Biochemist: The target is a putative adenylate kinase from the TACK group, possibly just one domain of it: MGNINISGLIVVIGTPGSGKTRVAKLIAESLGCRYLNVGELSLEKGYVLGRDEERGSYIIDEERVREELSRIEDTIVVETISPYAIPQDKVSLVIVVRCRPSILLERLRERGYSKSKIRENLEYEAIDGPLFDAMQIADVDKIVEIDGCEGNDEEIYDALRGIKKGVGRFNWSQDFLSILEEI

The starting minibinder is: MPSSIIKFYVRVVPEPVKTEEDKEKAKKKIEEELKKEGLSDKNYEAQKQLFERMLDFELELYKKGFYN

Backbone model:
């Protein structure tokens, strides 16, 4: 089997609860390379500018993270919510992990998110936020969208083999409408 | 902090989309702003289609009374 030309950062982006962590770890395991989570790295290294008390989240020092990632010469898998922490010139592949809002709703409830935090994340998913963020750090020919909630792992392996299905594969408008009263 | 897509959208389309005319005006503003980004043809088309779906969705929400 031909080796896919993967050298540099493999970036995994997705809404919280989309399955992006499982996908990122599977990729790292499959390639035998390191896995990094930007949020975890930021907390471990103190790359934090403050807290968003309303959302209960940290404000990451994206410049410090970008500088650290820029020094890495190896191929690694980087999971992130924040596209601006990624050194764009090092990106080889972006995996965008999508998840149907009605499934994402249940996963976010299980995480104990507030109603407002849930609504924010579902809206982000429904308006293709993860795809838009990926397009801020890579050309679309480096971007692959996969279904992290209802898809199978073969989509992930296809992406690593360079099999590309284009972007804009997911339209969640009707699914989001179906759950709108619940959020 | 609002997501980057929301930041772009609110800056470029500050007024609600309530009619097809509003949608067409918003679409033109978005296209003009995207042209300033220096995007490849493929990236431009992908982002244009993304925002077109977002505009259709906002208008649908308004028409159904979910968005006020």
């Amino acid at each position: 089997m031909g080796n896919i030309n993967i050298s540099g950062l493999i970036v995994v982006i997705g809404t919280p609860g989309s399955g992006k962590t499982r996908v990122a770890k599977l990729i790292a395991e499959s390639l035998g390379c390191r896995y990094l989570n930007v949020g975890e790295l930021s907390l471990e290294k103190g790359y934090v500018l403050g807290r968003d008390e309303e959302r209960g989240s940290y404000i990451i020092d994206e410049e410090r993270v970008r500088e650290e990632l820029s020094r890495i010469e190896d191929t690694i898998v980087v999971e992130t919510i924040s596209p601006y922490a990624i050194p764009q010139d090092k990106v080889s592949l972006v995996i965008v992990v999508r998840c149907r809002p009605s499934i994402l709703l249940e996963r976010l409830r299980e995480r104990g998110y507030s109603k407002s935090k849930i609504r924010e994340n579902l809206e982000y998913e429904a308006i293709d936020g993860p795809l838009f963020d990926a397009m801020q750090i890579a050309d679309v020919d480096k971007i692959v969208e996969i279904d992290g909630c209802e898809g199978n792992d073969e989509e992930i392996y296809d992406a690593l083999r360079g099999i590309k299905k284009g972007v804009g594969r997911f339209n969640w408008s009707q699914d989001f409408l179906s759950i709108l009263e619940e959020i | 902090m609002p997501s980057s897509i929301i930041k772009f959208y609110v800056r470029v389309v500050p007024e609600p989309v309530k009619t097809e005319e509003d949608k067409e005006k918003a679409k033109k503003k978005i296209e003009e702003e995207l042209k300033k980004e220096g995007l490849s043809d493929k990236n431009y088309e992908a982002q244009k289609q993304l925002f077109e779906r977002m505009l259709d969705f906002e208008l649908e929400l308004y028409k159904k009374g979910f968005y006020n």

Structural biologist: Every structure and binding effect we discuss is computed rather than measured.

Biochemist: How would you categorise E60→Q in the binder: affinity-enhancing, affinity-reducing or affinity-neutral?

Structural biologist: Affinity-neutral, by prediction. E60, in the binder's third helix, hydrogen-bonds to target Q174 and rests against L177. Glutamine has the same reach and does both, so the negative charge appears dispensable. The starting design remains our template, meaning the best design so far.

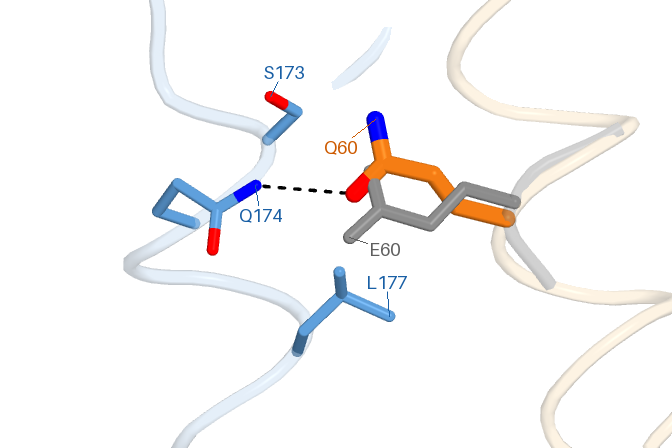
E60→Q beside target S173, Q174 and L177, with the old side chain gray, the new one orange and target residues blue. Throughout, dashed lines are the polar contacts of just the one model drawn; the description keeps to bonds found in a majority of the models.

Biochemist: Is the F66→Y variant worth synthesizing if I want tighter binding?

Structural biologist: Probably not; predicted binding looks unchanged. F66 sits in the binder's C-terminal loop, against target L177 and L180. Tyrosine covers the same leucines, and its hydroxyl finds no partner in this model. The template stays.

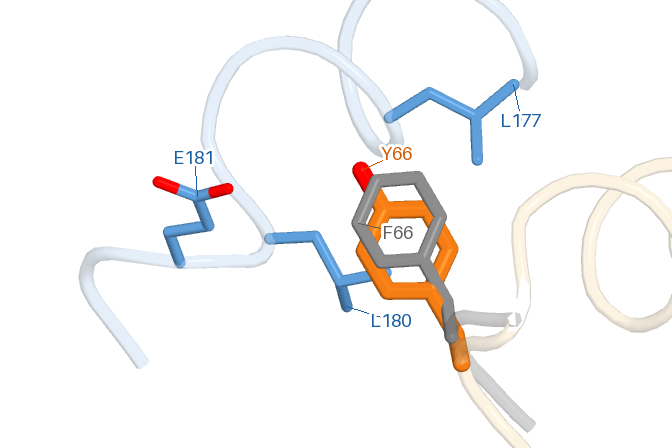
F66→Y with target L177, L180 and E181.

Biochemist: Summarise what F8→Y/E60→Q does to binding.

Structural biologist: Enhanced binding is predicted, and this becomes the template. In the binder's first helix, F8 only grazes target F132, whereas Y8 settles against it. Q60 keeps the hydrogen bond to target Q174 but leaves L177. Binder L61 gains target F176 and L180, and binder F66 moves off L177. Since E60→Q alone is neutral, I suspect the new aromatic contact, though the gain may need both substitutions.

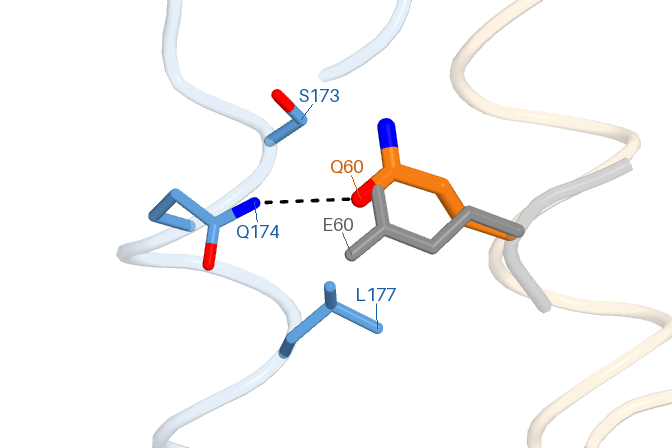
The E60→Q substitution of this pair, with target S173, Q174 and L177.

Biochemist: Should S4→V be avoided?

Structural biologist: Yes, modelled binding drops. S4, near the start of the first helix, lies against target Y84 and hydrogen-bonds to D133. Valine touches target P83, Y84 and F132 but cannot make that bond. A wholly nonpolar side chain may be unwelcome beside the aspartate, despite the extra packing. We keep serine.

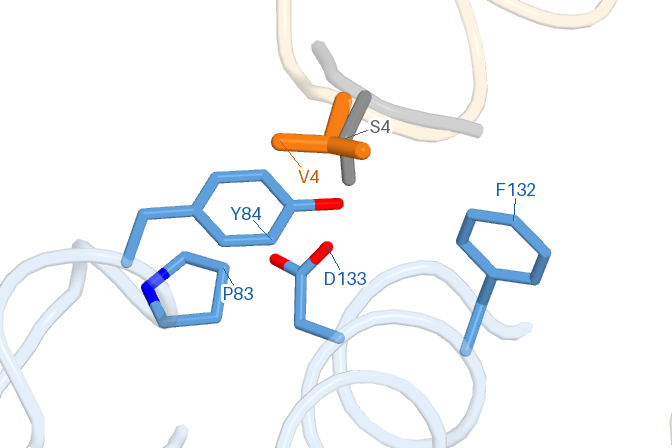
S4→V among target P83, Y84, F132 and D133.

Biochemist: Rate A46→I/F66→I: helps, hurts or neutral?

Structural biologist: It hurts, according to the prediction. A46, in the third helix, scarcely reaches target M135, V140 and V167, and isoleucine engages them all. But F66, which in this template spans target R119, E123, F176 and L180, gives way to an isoleucine that touches only L180. Binder Y8 also loses target F132. Either substitution could be responsible, and neither is kept.

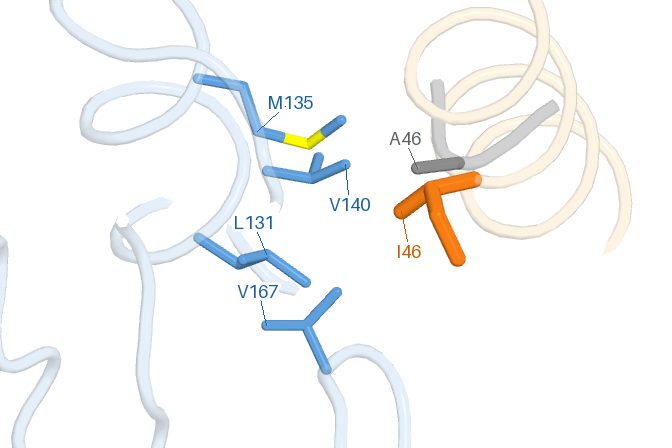
The A46→I substitution of this pair, with target L131, M135, V140 and V167.

Biochemist: Where would you class F66→Y on the current template?

Structural biologist: As affinity-enhancing in the model, so it joins the template. Tyrosine retains the ring's contacts with target R119, E123, F176 and L180, and adds a hydrogen bond to E123. On the starting design, where it is neutral, the ring lies by target L177 and L180 instead. The hydroxyl seems to pay off only when the loop places it near an acceptor.

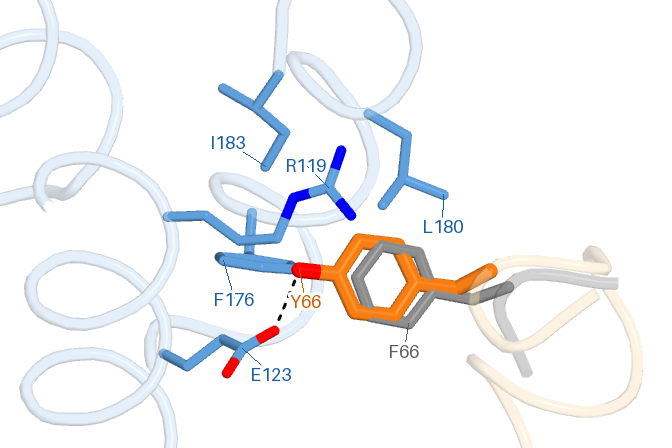
F66→Y with target R119, E123, F176, L180 and I183.

Biochemist: Would A46→L/L61→Q be worth making?

Structural biologist: No, it is predicted to bind far worse. Leucine at 46 presses on target M135, V140 and V167, which alanine only skims. Further along the third helix, L61 lies on target F176 and L180, while glutamine abandons them for L177. Binder I5 and Y8 also lose target G129 and F132, respectively. Crowding at 46 and lost hydrophobic packing at 61 are both plausible causes, and I cannot separate them. The template is unchanged.

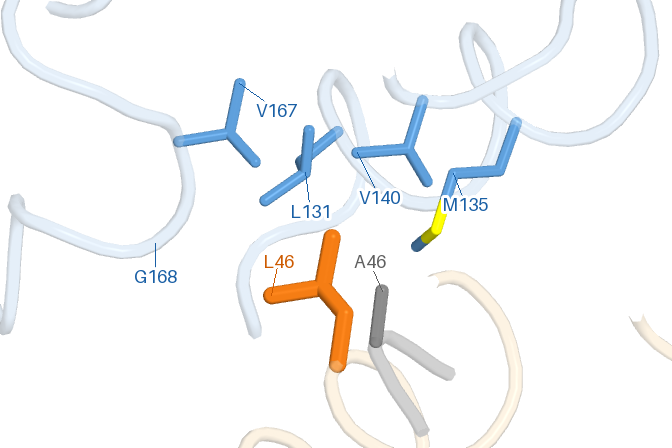
The A46→L substitution of this pair, with target L131, M135, V140, V167 and G168.

Biochemist: Sum up the effect of Y8→H.

Structural biologist: Reduced binding is expected, so tyrosine stays. Both rings rest on target F132, so the contacts at this position don't explain the drop. Histidine is smaller and more polar, and may simply be a poorer partner for phenylalanine. The backbone of binder M1 also loses a hydrogen bond to target D52.

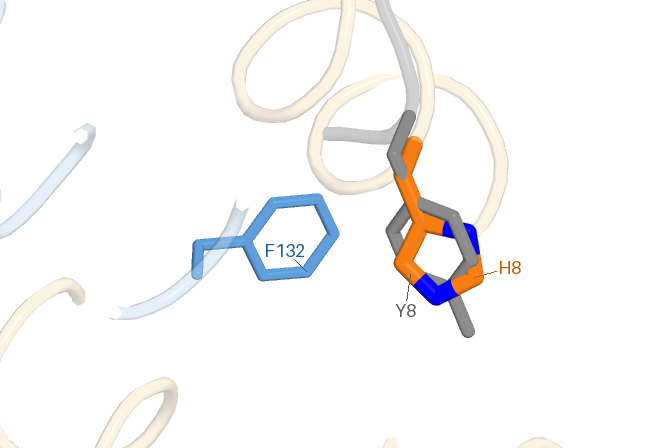
Y8→H next to target F132.

Biochemist: Is L61→D one to steer clear of?

Structural biologist: Yes, predicted binding falls sharply, and we retain leucine. The variant has no reliable modelled position on the target, so I cannot describe its contacts. Leucine covers target F176 and L180, and burying a short, charged aspartate there is probably costly. That would also fit the poor showing of the variant carrying Q61.

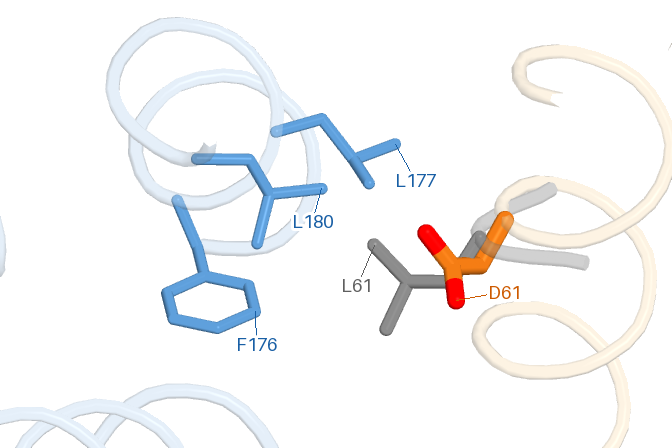
L61→D with target F176, L177 and L180.

Biochemist: Does Y66→D help, hurt or make no difference?

Structural biologist: It hurts in the calculation and is not adopted. Aspartate forms a salt bridge with target R119 and still touches L180, but gives up the packing on F176 and E123, along with the hydrogen bond to E123. The ion pair apparently cannot replace a broad aromatic ring, and it may bring negative charge too close to that glutamate.

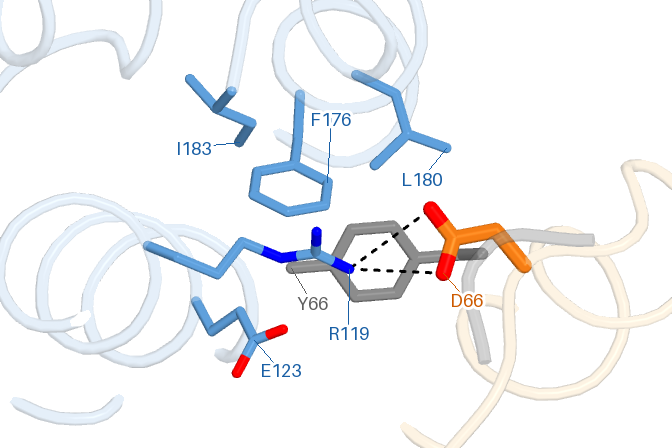
Y66→D with target R119, E123, F176, L180 and I183.

Biochemist: Which category does A46→F fall into?

Structural biologist: Affinity-reducing, as modelled, so alanine stays. Phenylalanine turns alanine's glancing contacts with target M135, V140 and V167 into full ones, and reaches L131 and G168 too. Yet binder I5 loses target G129, and binder Y8 loses F132. Y8 also loses that contact in the I46 and L46 variants, which suggests that bulk here shifts the binder at the first helix's expense.

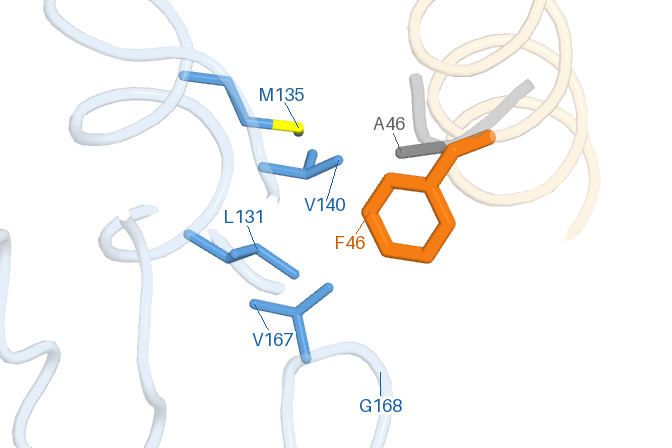
A46→F among target L131, M135, V140, V167 and G168.

Biochemist: If tighter binding is my goal, should I synthesize R53→Q?

Structural biologist: No, it probably binds worse, going by the prediction. R53, midway along the third helix, forms a salt bridge with target D128. Glutamine still hydrogen-bonds to that aspartate but is uncharged, so the charge pairing seems to matter. The template keeps arginine.

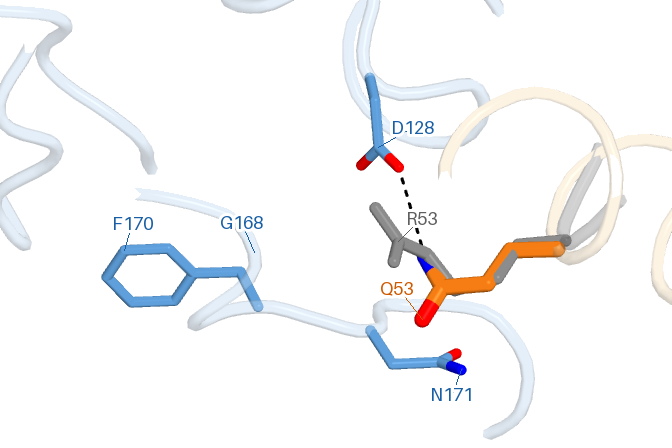
R53→Q with target D128, G168, F170 and N171.

Biochemist: What is the binding consequence of Q47→K?

Structural biologist: Enhanced binding, by computation, and it is carried into the template. Both side chains lie against target M135 from the third helix. Binder L50 now reaches M135 too, while binder M1 loses its backbone hydrogen bond to target D52. Lysine makes no salt bridge, so the contacts explain little. Its long aliphatic stem may suit the methionine, and its charge may complement this rather acidic surface.

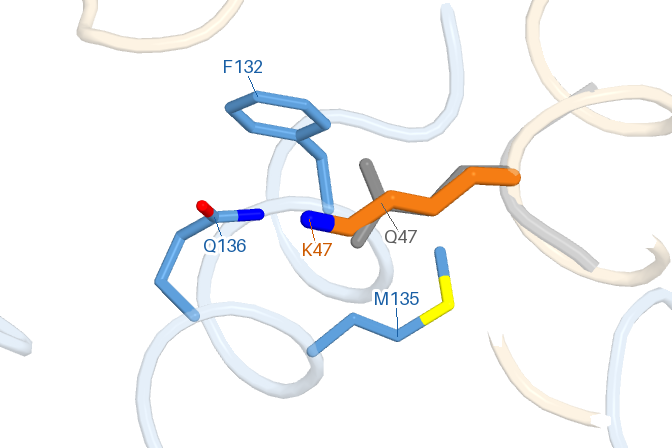
Q47→K near target F132, M135 and Q136.

Biochemist: Should I avoid S4→T?

Structural biologist: Not necessarily; it is predicted to be neutral, and the template keeps serine. Threonine stays on target Y84 and adds F132, but loses the hydrogen bond to D133. Valine loses that bond too and fares worse, so the bond alone cannot be the explanation. Perhaps keeping a hydroxyl makes this partly polar site more comfortable.

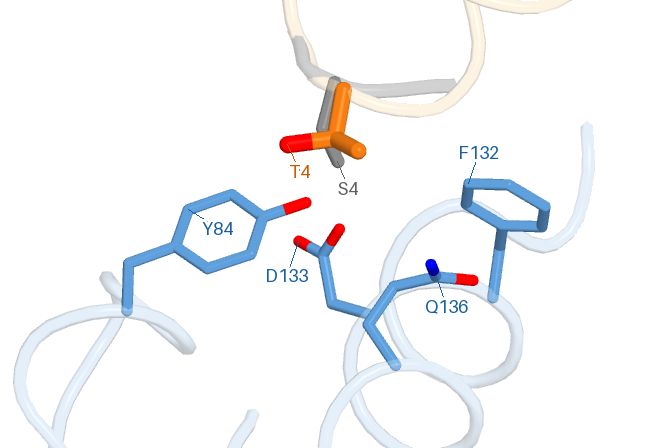
S4→T with target Y84, F132, D133 and Q136.

Biochemist: What is your rating for K42→F?

Structural biologist: It hurts badly in the model and is left out. In the template, K42, near the start of the third helix, forms a salt bridge with target D141. Phenylalanine exchanges that for packing on target V140. With target D139 also nearby, this acidic edge probably suits a positive charge much better than a hydrophobic ring.

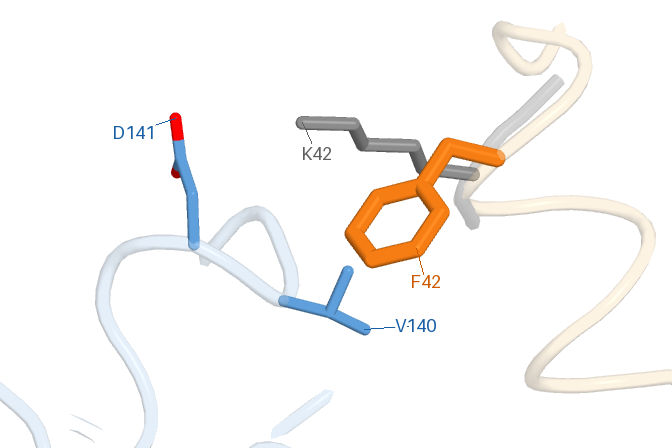
K42→F beside target V140 and D141.

Biochemist: Which design comes out best overall?

Structural biologist: The one carrying F8→Y/Q47→K/E60→Q/F66→Y. It is predicted to bind far better than the starting design, and its interface is modelled with confidence. Its sequence is: MPSSIIKYYVRVVPEPVKTEEDKEKAKKKIEEELKKEGLSDKNYEAKKQLFERMLDFELQLYKKGYYN

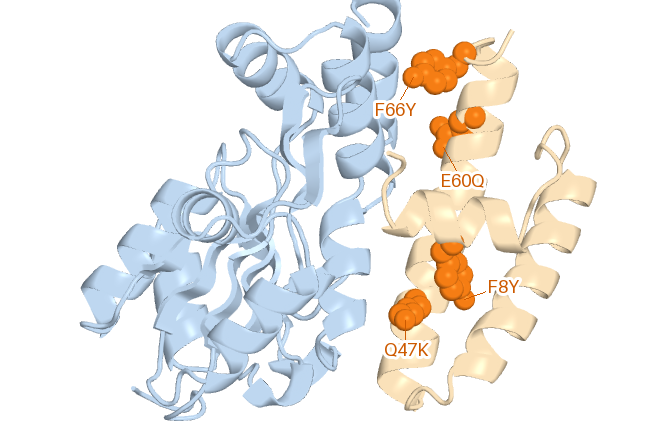
The final complex, with the target pale blue, the binder pale orange and the side chains that differ from the start as orange spheres.

Biochemist: So what does this target want from a binder?

Structural biologist: The predictions favor hydrophobic packing bordered by well-matched polar groups. Binder I5, I6, L50, F51 and M54 cover the patch around target I127, L131, F132 and M135, while binder F57 bridges target I127 and F176. Those positions are unvaried here, so their role rests on the modelled contacts alone.

Among the varied positions, the models favor tyrosine at 8 against target F132, leucine at 61 on F176, and tyrosine at 66, whose ring covers F176 and L180 while its hydroxyl reaches E123. They prefer positive charges at 42 and 53, facing target D141 and D128, and lysine at 47 over M135. Position 4 takes serine or threonine, and position 60 takes glutamate or glutamine to bond with target Q174.

They argue against bulk at 46, polar or charged residues at 61, histidine at 8, valine at 4, losing the ring at 66, and giving up the salt bridge at 42 or 53. Extra contacts at one position are no guarantee of better predicted binding, especially when they cost a charge pair or packing elsewhere.